The target was a type II toxin-antitoxin system HicB family antitoxin from Bacteroidota.

Target sequence: MAKNTLQKESNSISLNVQVALFQEDGIWVAYCPALEVSSYGDDEHDAKNAFEEAIGIFLSETERKGTLEKYLLKLGWQLQQKPKPMYNQPHRSLQQNRRLLKKSPRIYNERIAIPVA

Starting binder sequence: MKSLFEKLKDFLEEAKKKKKKAKKEGKKKDGQITYSFPVKDENGEEVEFIVFVIVKDGKVKVLGVMNSSPHMKASAKERKKVLKKMIEIAEQ

Predicted starting complex, target first:
């Protein structure tokens, strides 16, 4: 049931994405293939927090500039109209990334919501 | 035939030599900054590597890098070197 989705409403943007957490050479990495964003931290919590902050910036800035949909479409996200408009990413899954899976990552669902005016 | 990651490395070397300006875009929000590194792919199309940064009390912390797929194919050692260089260029 874990899916990569983005739903844009009049007052908010809600994002749900799969994130892989793994450690390389003493650095924790949080990587999201659906958005092609990676973040780093000194421990697991730090990496997750850095990712949340980075995505918050991405969403707020691209929404403000009107470029969010452009980036999503360029990354291969698809708009599904019913019952409400929702973007999803069916092609950039963690399960299809063999190089990433060799790192034995912990996979979790990140949910981020931001207000928009 | 160079990968997009190798093209990024070339971009950074040229930017260092020529003191090319990193494109500073995005709002400063709670000390937040984004830096864009526009790199051309094999077809001549622009791919934007974006670094998300927070600055607090004069200290810089990298929050994340967008367009990471080519980045994640490289070894951890190479990724660390490139990330360090991206920050160096962004702050020159």
């Amino acid at each position: 049931m874990a899916k990569n989705t983005l739903q844009k409403e009049s007052n908010s943007i809600s994002l749900n994405v799969q994130v892989a957490l793994f450690q390389e050479d003493g650095i924790w990495v949080a990587y999201c293939p659906a958005l092609e964003v990676s973040s780093y931290g000194d421990d697991e919590h730090d990496a997750k927090n850095a990712f949340e902050e980075a995505i918050g910036i991405f969403l707020s800035e691209t929404e403000r500039k009107g470029t969010l949909e452009k980036y999503l479409l360029k990354l291969g996200w698809q708009l599904q109209q019913k019952p409400k408009p929702m973007y999803n990413q069916p092609h950039r899954s963690l399960q299809q990334n063999r190089r990433l899976l060799k790192k034995s990552p912990r996979i979790y669902n990140e949910r981020i919501a931001i207000p928009v005016a | 035939m160079k990968s997009l990651f190798e093209k990024l490395k070339d971009f950074l070397e040229e930017a260092k030599k020529k003191k090319k300006k990193a494109k500073k875009e995005g709002k400063k929000k709670d000390g937040q900054i984004t830096y864009s590194f526009p790199v051309k792919d094999e077809n001549g199309e622009e791919v934007e590597f974006i670094v998300f940064v927070i600055v607090k009390d004069g200290k810089v912390k990298v929050l994340g890098v967008m367009n990471s797929s080519p980045h994640m194919k490289a070894s951890a050692k190479e990724r660390k070197k490139v990330l360090k260089k991206m920050i160096e260029i962004a702050e020159q």

All structures and outcomes below were predicted by computation, and none was measured.

## Mutant 1: M66L/H71L

In the starting design, the first reference, Met66 packed against target Val37 and Phe58, and His71 hydrogen-bonded to target Tyr40. The mutant outperformed the reference in the prediction and took its place.

Leu66 kept both hydrophobic contacts. Leu71 only grazed Tyr40, but binder Met72 now packed against that ring. Nonpolar packing may have outweighed the lost hydrogen bond, though neither replacement was tried alone.

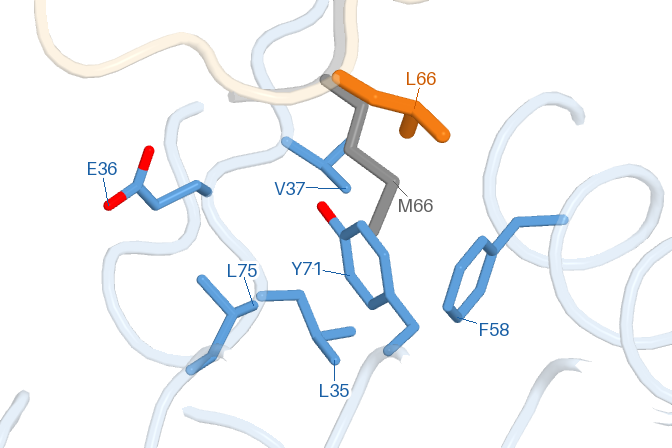
M66L near target Val37 and Phe58, with the old side chain gray, the new one orange and target residues blue. Each close-up shows one of several predicted models, with close polar atoms joined by dashes; the text goes by what most predictions agree on, which may be fewer bonds.

## Mutant 2: S68D/L83E

Ser68 packed against target Tyr31 and hydrogen-bonded to Glu36 and Ser38, while Leu83 lay against target Tyr40. By the model's reckoning, the mutant was a far weaker binder than the reference.

Asp68 lost the Tyr31 contact and the bond to the Ser38 backbone. Glu83 hydrogen-bonded to Tyr40, but binder Met72 left that ring. Carboxylates are costly to strip of water, which may have hurt at either site.

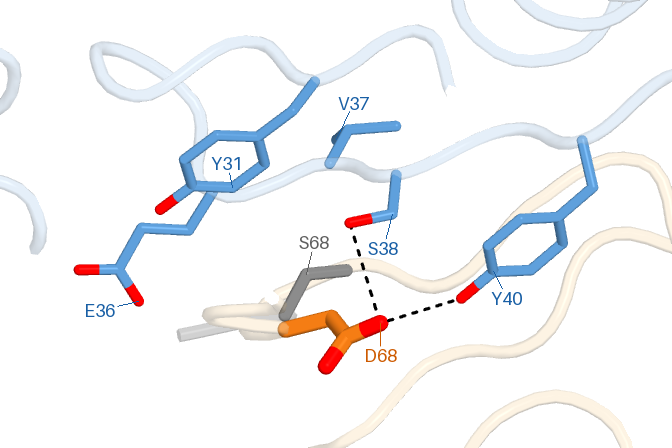
S68D near target Tyr31, Glu36 and Ser38.

## Mutant 3: M72Y/R79L

Met72 rested on target Val29, Tyr31 and Tyr40, and Arg79 formed a salt bridge with target Glu24. The mutant was expected to bind far less tightly than the reference.

No reliable complex emerged. A rigid ring may have fitted poorly where methionine could flex, and leucine could not supply the charge pair.

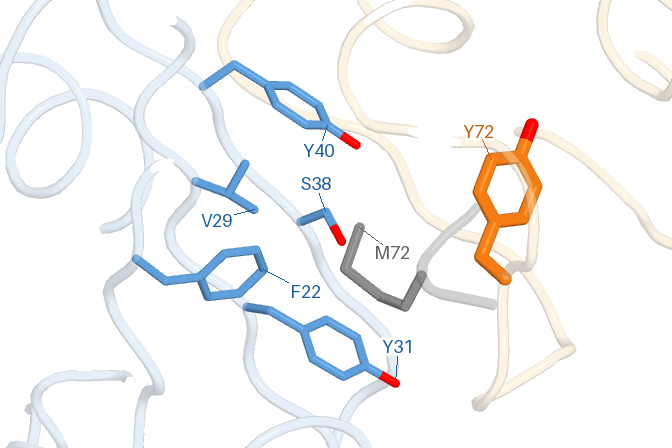
M72Y near target Val29, Tyr31 and Tyr40.

## Mutant 4: V51A/K61R/S69A/K73A

Val51 had no steady contact. Lys61 paired with target Asp46, Ser69 brushed target Tyr31 and Glu36, and Lys73 packed against target Arg99. With these replacements, predicted affinity was gained, and the mutant became the reference.

Arg61 kept the salt bridge and added a hydrogen bond to the Tyr40 backbone. Ala69 packed against Glu36, Ala73 scarcely reached Arg99, and Ala51 made no contact. Alanine favors helices and may have steadied the one holding positions 69 and 73, but individual contributions were unresolved.

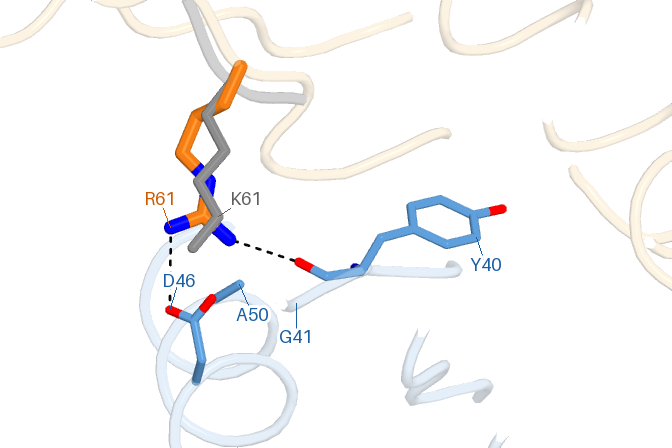
K61R near target Tyr40 and Asp46.

## Mutant 5: R61K/V65L/M72R/A73K

Arg61 bonded to target Asp46 and Tyr40, Val65 paired its backbone with target Ser38, Met72 covered the target patch around Tyr31, and Ala73 grazed target Arg99. The mutant fell far short of the reference in the prediction.

Its placement was uncertain. Lysine had already been accommodated at 61 and 73, so a likelier cause was the charge of Arg72 on a largely nonpolar patch.

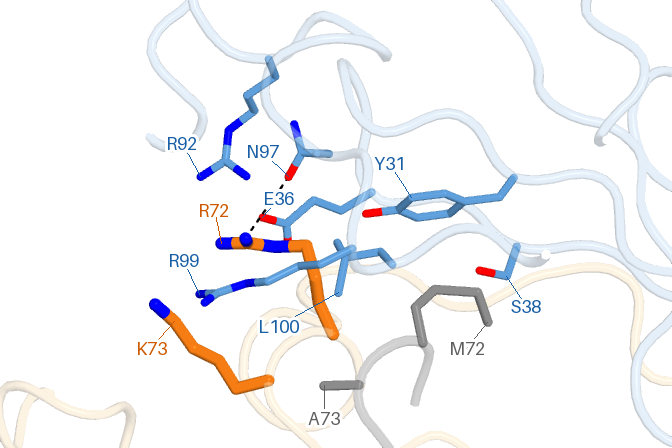
M72R/A73K near target Tyr31, Ser38 and Arg99.

## Mutant 6: R61K/L71R/K77F/K80R

Arg61 engaged target Asp46 and Tyr40, while Leu71 and Lys77 skimmed target Tyr40 and Asp25, respectively. Lys80 bonded to the target's Asp25 backbone and packed against Ile27. The model rated the mutant a much weaker binder than the reference.

Without a dependable pose, the loss could not be traced to any one replacement.

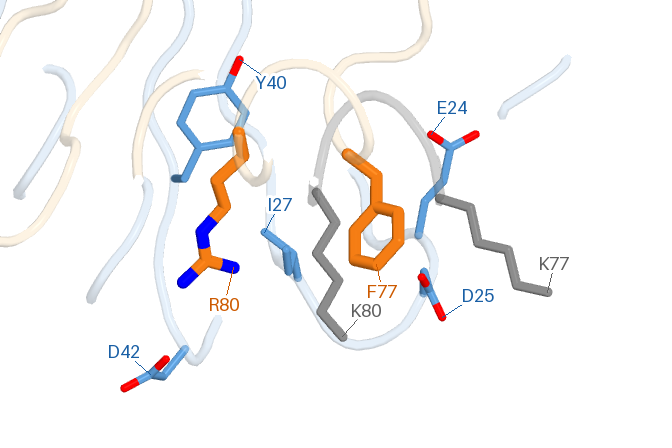
K80R/K77F laid onto the earlier design's pose, near target Asp25 and Ile27.

## Mutant 7: G26S/S75P

Gly26 and Ser75 sat in binder loops with no steady target contact. The mutant was expected to bind about as well as the reference, which was retained.

Neither new residue engaged the target, which probably explained the tolerance.

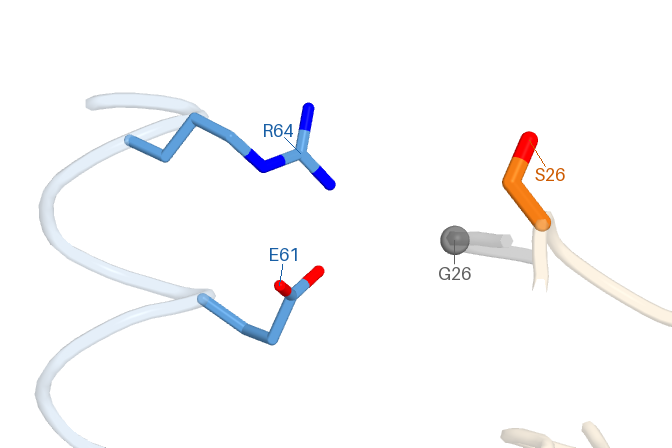
G26S with target Glu61 and Arg64.

## Mutant 8: E46I/L71A/A76D/R79E

Binder Glu46 had no steady partner, and Leu71 grazed target Tyr40. Ala76 packed against target Glu24, while Arg79 paired with that glutamate and lay on Tyr40. As a result of the replacements, much predicted affinity was lost.

The model could not place the binder reliably. Two new negative charges facing Glu24, one replacing its salt-bridge partner, plausibly caused repulsion.

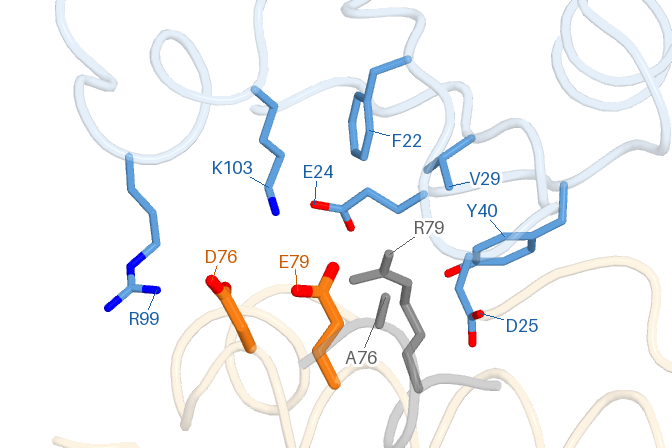
R79E/A76D laid onto the earlier design's pose, near target Glu24 and Asp25.

## Mutant 9: Q32A/F52N/L63Y/L66F

Gln32, Phe52 and Leu63 together covered the target helix at Ala50, Glu53, Ala54, Ile57 and Phe58. Leu66 touched target Val37, Phe58 and Tyr71. The mutant underperformed the reference by a wide predicted margin.

Ala32 lost contact, and Asn52 hardly reached the helix. Tyr63 and Phe66 still packed against it, but their bulk apparently did not make up for the missing Phe52 ring.

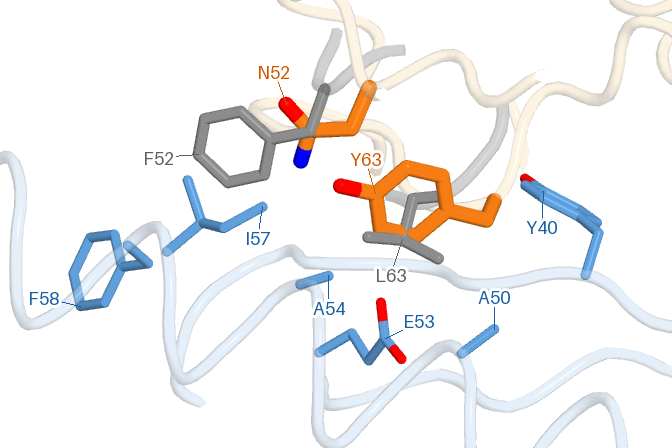
L63Y/F52N near target Ala50, Ala54, Ile57 and Phe58.

## Mutant 10: E46M/R61M/A73V/L83W

Binder Glu46 lacked steady contacts, Arg61 paired with target Asp46, Ala73 brushed target Arg99, and Leu83 lay on target Tyr40. By the model's estimate, the mutant was a far weaker binder than the reference.

No trustworthy pose was found. Methionine could not form the salt bridge, and tryptophan may have crowded Tyr40.

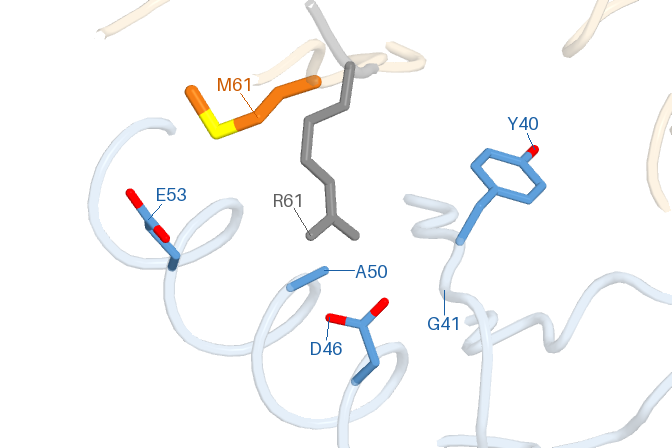
R61M laid onto the earlier design's pose, near target Tyr40 and Asp46.

## Mutant 11: G64Q/S68A

Gly64 lay lightly against target Ser38, Ser39 and Ala54, and Ser68 made hydrogen bonds to target Glu36 and Ser38. The mutant was predicted to bind much less tightly than the reference.

Ala68 packed against Tyr31 and Val37 but kept only the backbone pairing with Glu36. Gln64 bonded to Ser39, while binder Phe52 lost target Ala54. The missing hydroxyl, crowding at 64, or both could have been responsible.

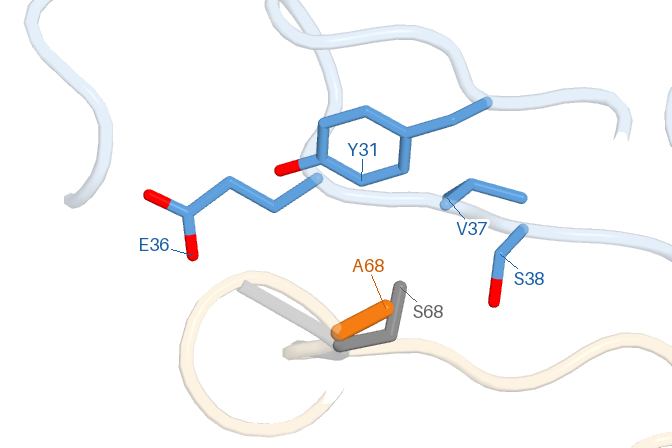
S68A near target Tyr31, Glu36, Val37 and Ser38.

## Mutant 12: F52L/V65L/L66M/A69S

Phe52 and Leu66 shared the hydrophobic surface around target Phe58, Val65 paired with the backbone of target Ser38, and Ala69 touched target Glu36. Predicted affinity was lost relative to the reference.

These conservative replacements preserved most contacts, although Met66 no longer reached Val37. A looser fit was possible, but the contacts explained little.

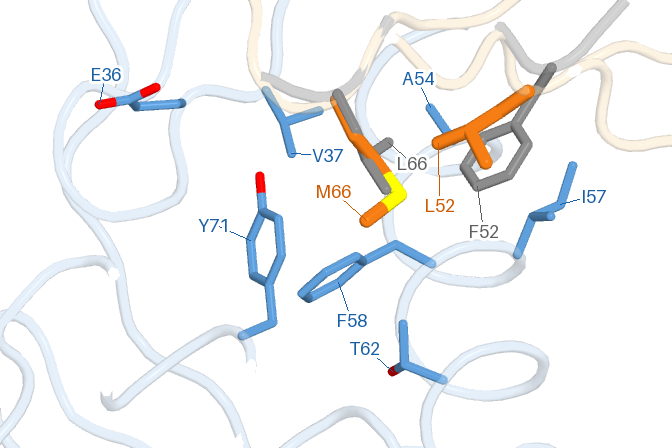
L66M/F52L near target Val37, Ile57 and Phe58.

## Mutant 13: L63E/L83K

Leu63 packed against target Ala50, Glu53 and Ala54, and Leu83 against target Tyr40. In the prediction, the mutant underperformed the reference.

Glu63 lost Ala50 and placed a negative charge beside Glu53, a probable penalty. Lys83 still lay on Tyr40, presumably through its aliphatic stem.

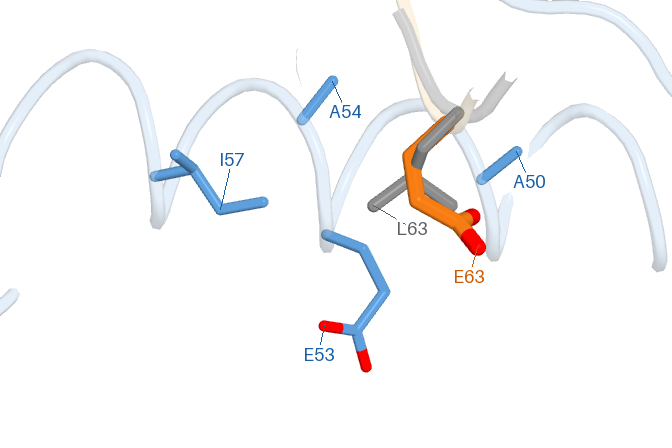
L63E near target Ala50, Glu53 and Ala54.

## Mutant 14: L63A/G64T

Leu63 touched the target helix and hydrogen-bonded through its backbone to target Ser39, which Gly64 only grazed. The model judged the mutant a far weaker binder than the reference.

Ala63 lost that bond and most of its packing. Thr64 paired with the backbone of Ser38, suggesting that the binder strand had shifted. Both mutants that replaced Gly64 fared badly, hinting at limited room there.

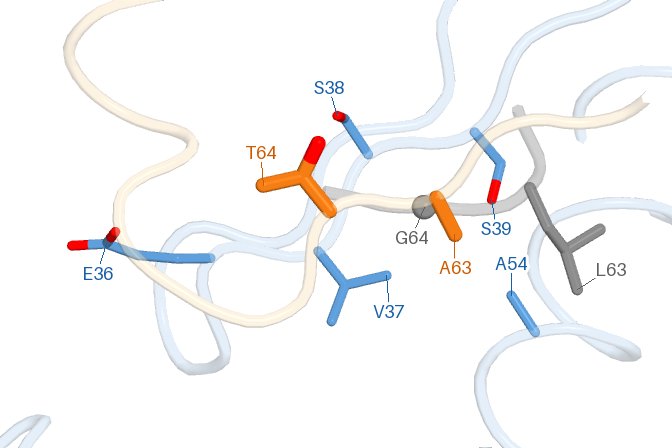
L63A/G64T near target Ser38, Ser39 and Ala54, with the old binder laid onto the new pose.

## Mutant 15: L71F/L83I

Binder Leu71 skimmed target Tyr40, and Leu83 packed against it. The mutant was expected to bind far less tightly than the reference.

Both new residues packed against Tyr40, yet binder Glu25, Leu63 and Asn67 lost contacts with target Lys65, Ala54 and Tyr71, respectively. Changed shapes around the ring may have nudged the binder out of position.

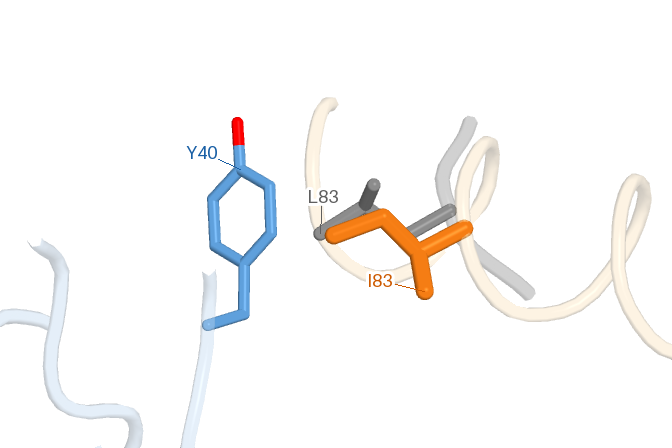
L83I beside target Tyr40.

## Mutant 16: K18N/R61K

Lys18 had no steady contact, while Arg61 bonded to target Asp46 and the Tyr40 backbone. Predicted affinity was essentially neither gained nor lost, and the reference stayed.

Asn18 remained uninvolved, and Lys61 kept only the salt bridge. The positive charge therefore seemed to matter more than arginine's extra hydrogen bond.

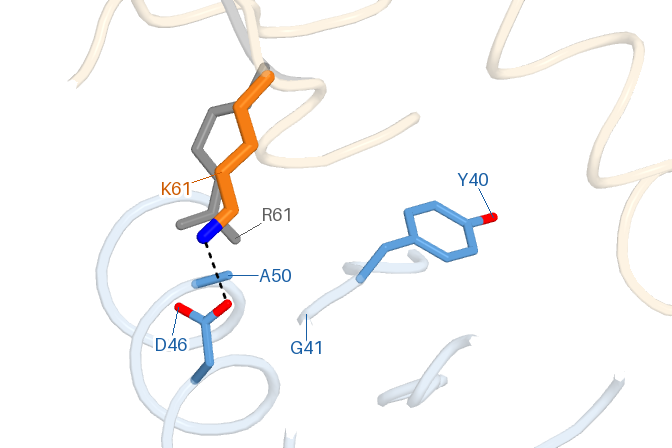
R61K near target Tyr40 and Asp46.

## Mutant 17: L63M/N67Y

Leu63 contacted target Ser39 and the helix around Ala54, and the Asn67 backbone bonded to target Glu36 and Tyr71. The mutant trailed the reference by a large predicted margin.

Met63 made only glancing contacts. Tyr67 reached target Leu75 but lost the bond to Tyr71. Hydrophobicity alone was apparently insufficient at 63, although Tyr67 may have shared the blame.

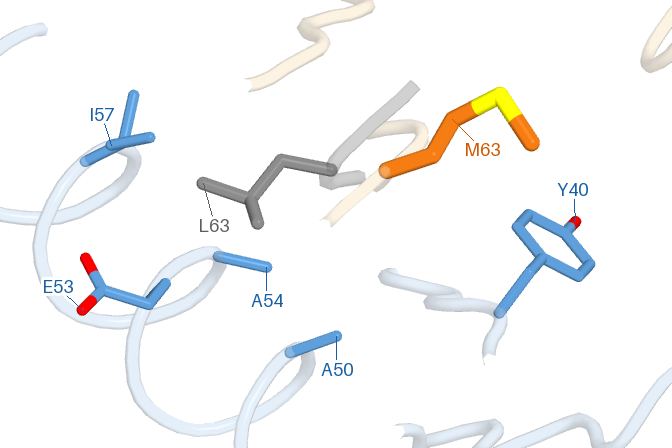
L63M near target Ala50, Glu53 and Ala54.

## The final design and the target's preferences

The best design was mutant 4, which carried V51A/K61R/M66L/S69A/H71L/K73A. It had a confidently modelled interface and was predicted to bind far better than the starting design.

Final binder sequence: MKSLFEKLKDFLEEAKKKKKKAKKEGKKKDGQITYSFPVKDENGEEVEFIAFVIVKDGKVRVLGVLNSAPLMAASAKERKKVLKKMIEIAEQ

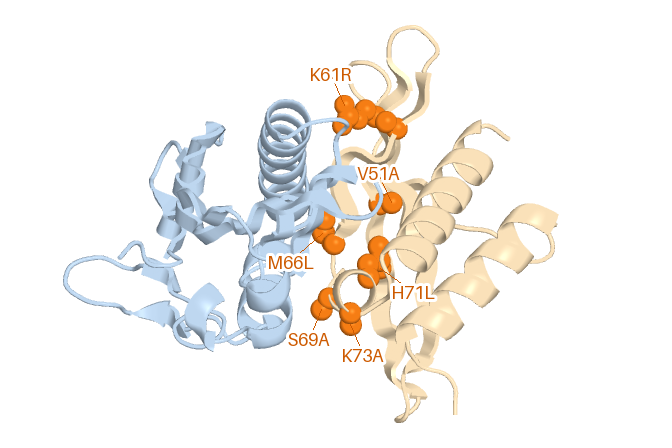
The final complex, with the target pale blue, the binder pale orange and side chains that differ from the start as orange spheres.

The predictions favored a binder whose backbone, from positions 63 to 68, hydrogen-bonded along the target strand from Glu36 to Ser39, with glycine at 64 and a serine hydroxyl at 68. On one side, binder Phe52, Leu63 and Leu66 supplied closely fitting hydrophobic groups for target Ala50, Ala54, Ile57, Phe58 and Val37. On the other, flexible Met72 covered target Val29, Tyr31 and Tyr40, and Leu83 also lay on Tyr40. Positive charges were favored at 61, where lysine or arginine met target Asp46, and at 79, opposite target Glu24.

The predictions disfavored acidic residues facing target Glu24 or Glu53, charges on the nonpolar patches, and extra bulk at 64 or around Tyr40. Because replacements were always combined, these preferences remained inferences. Loop positions away from the target, such as 18, 26 and 75, tolerated change.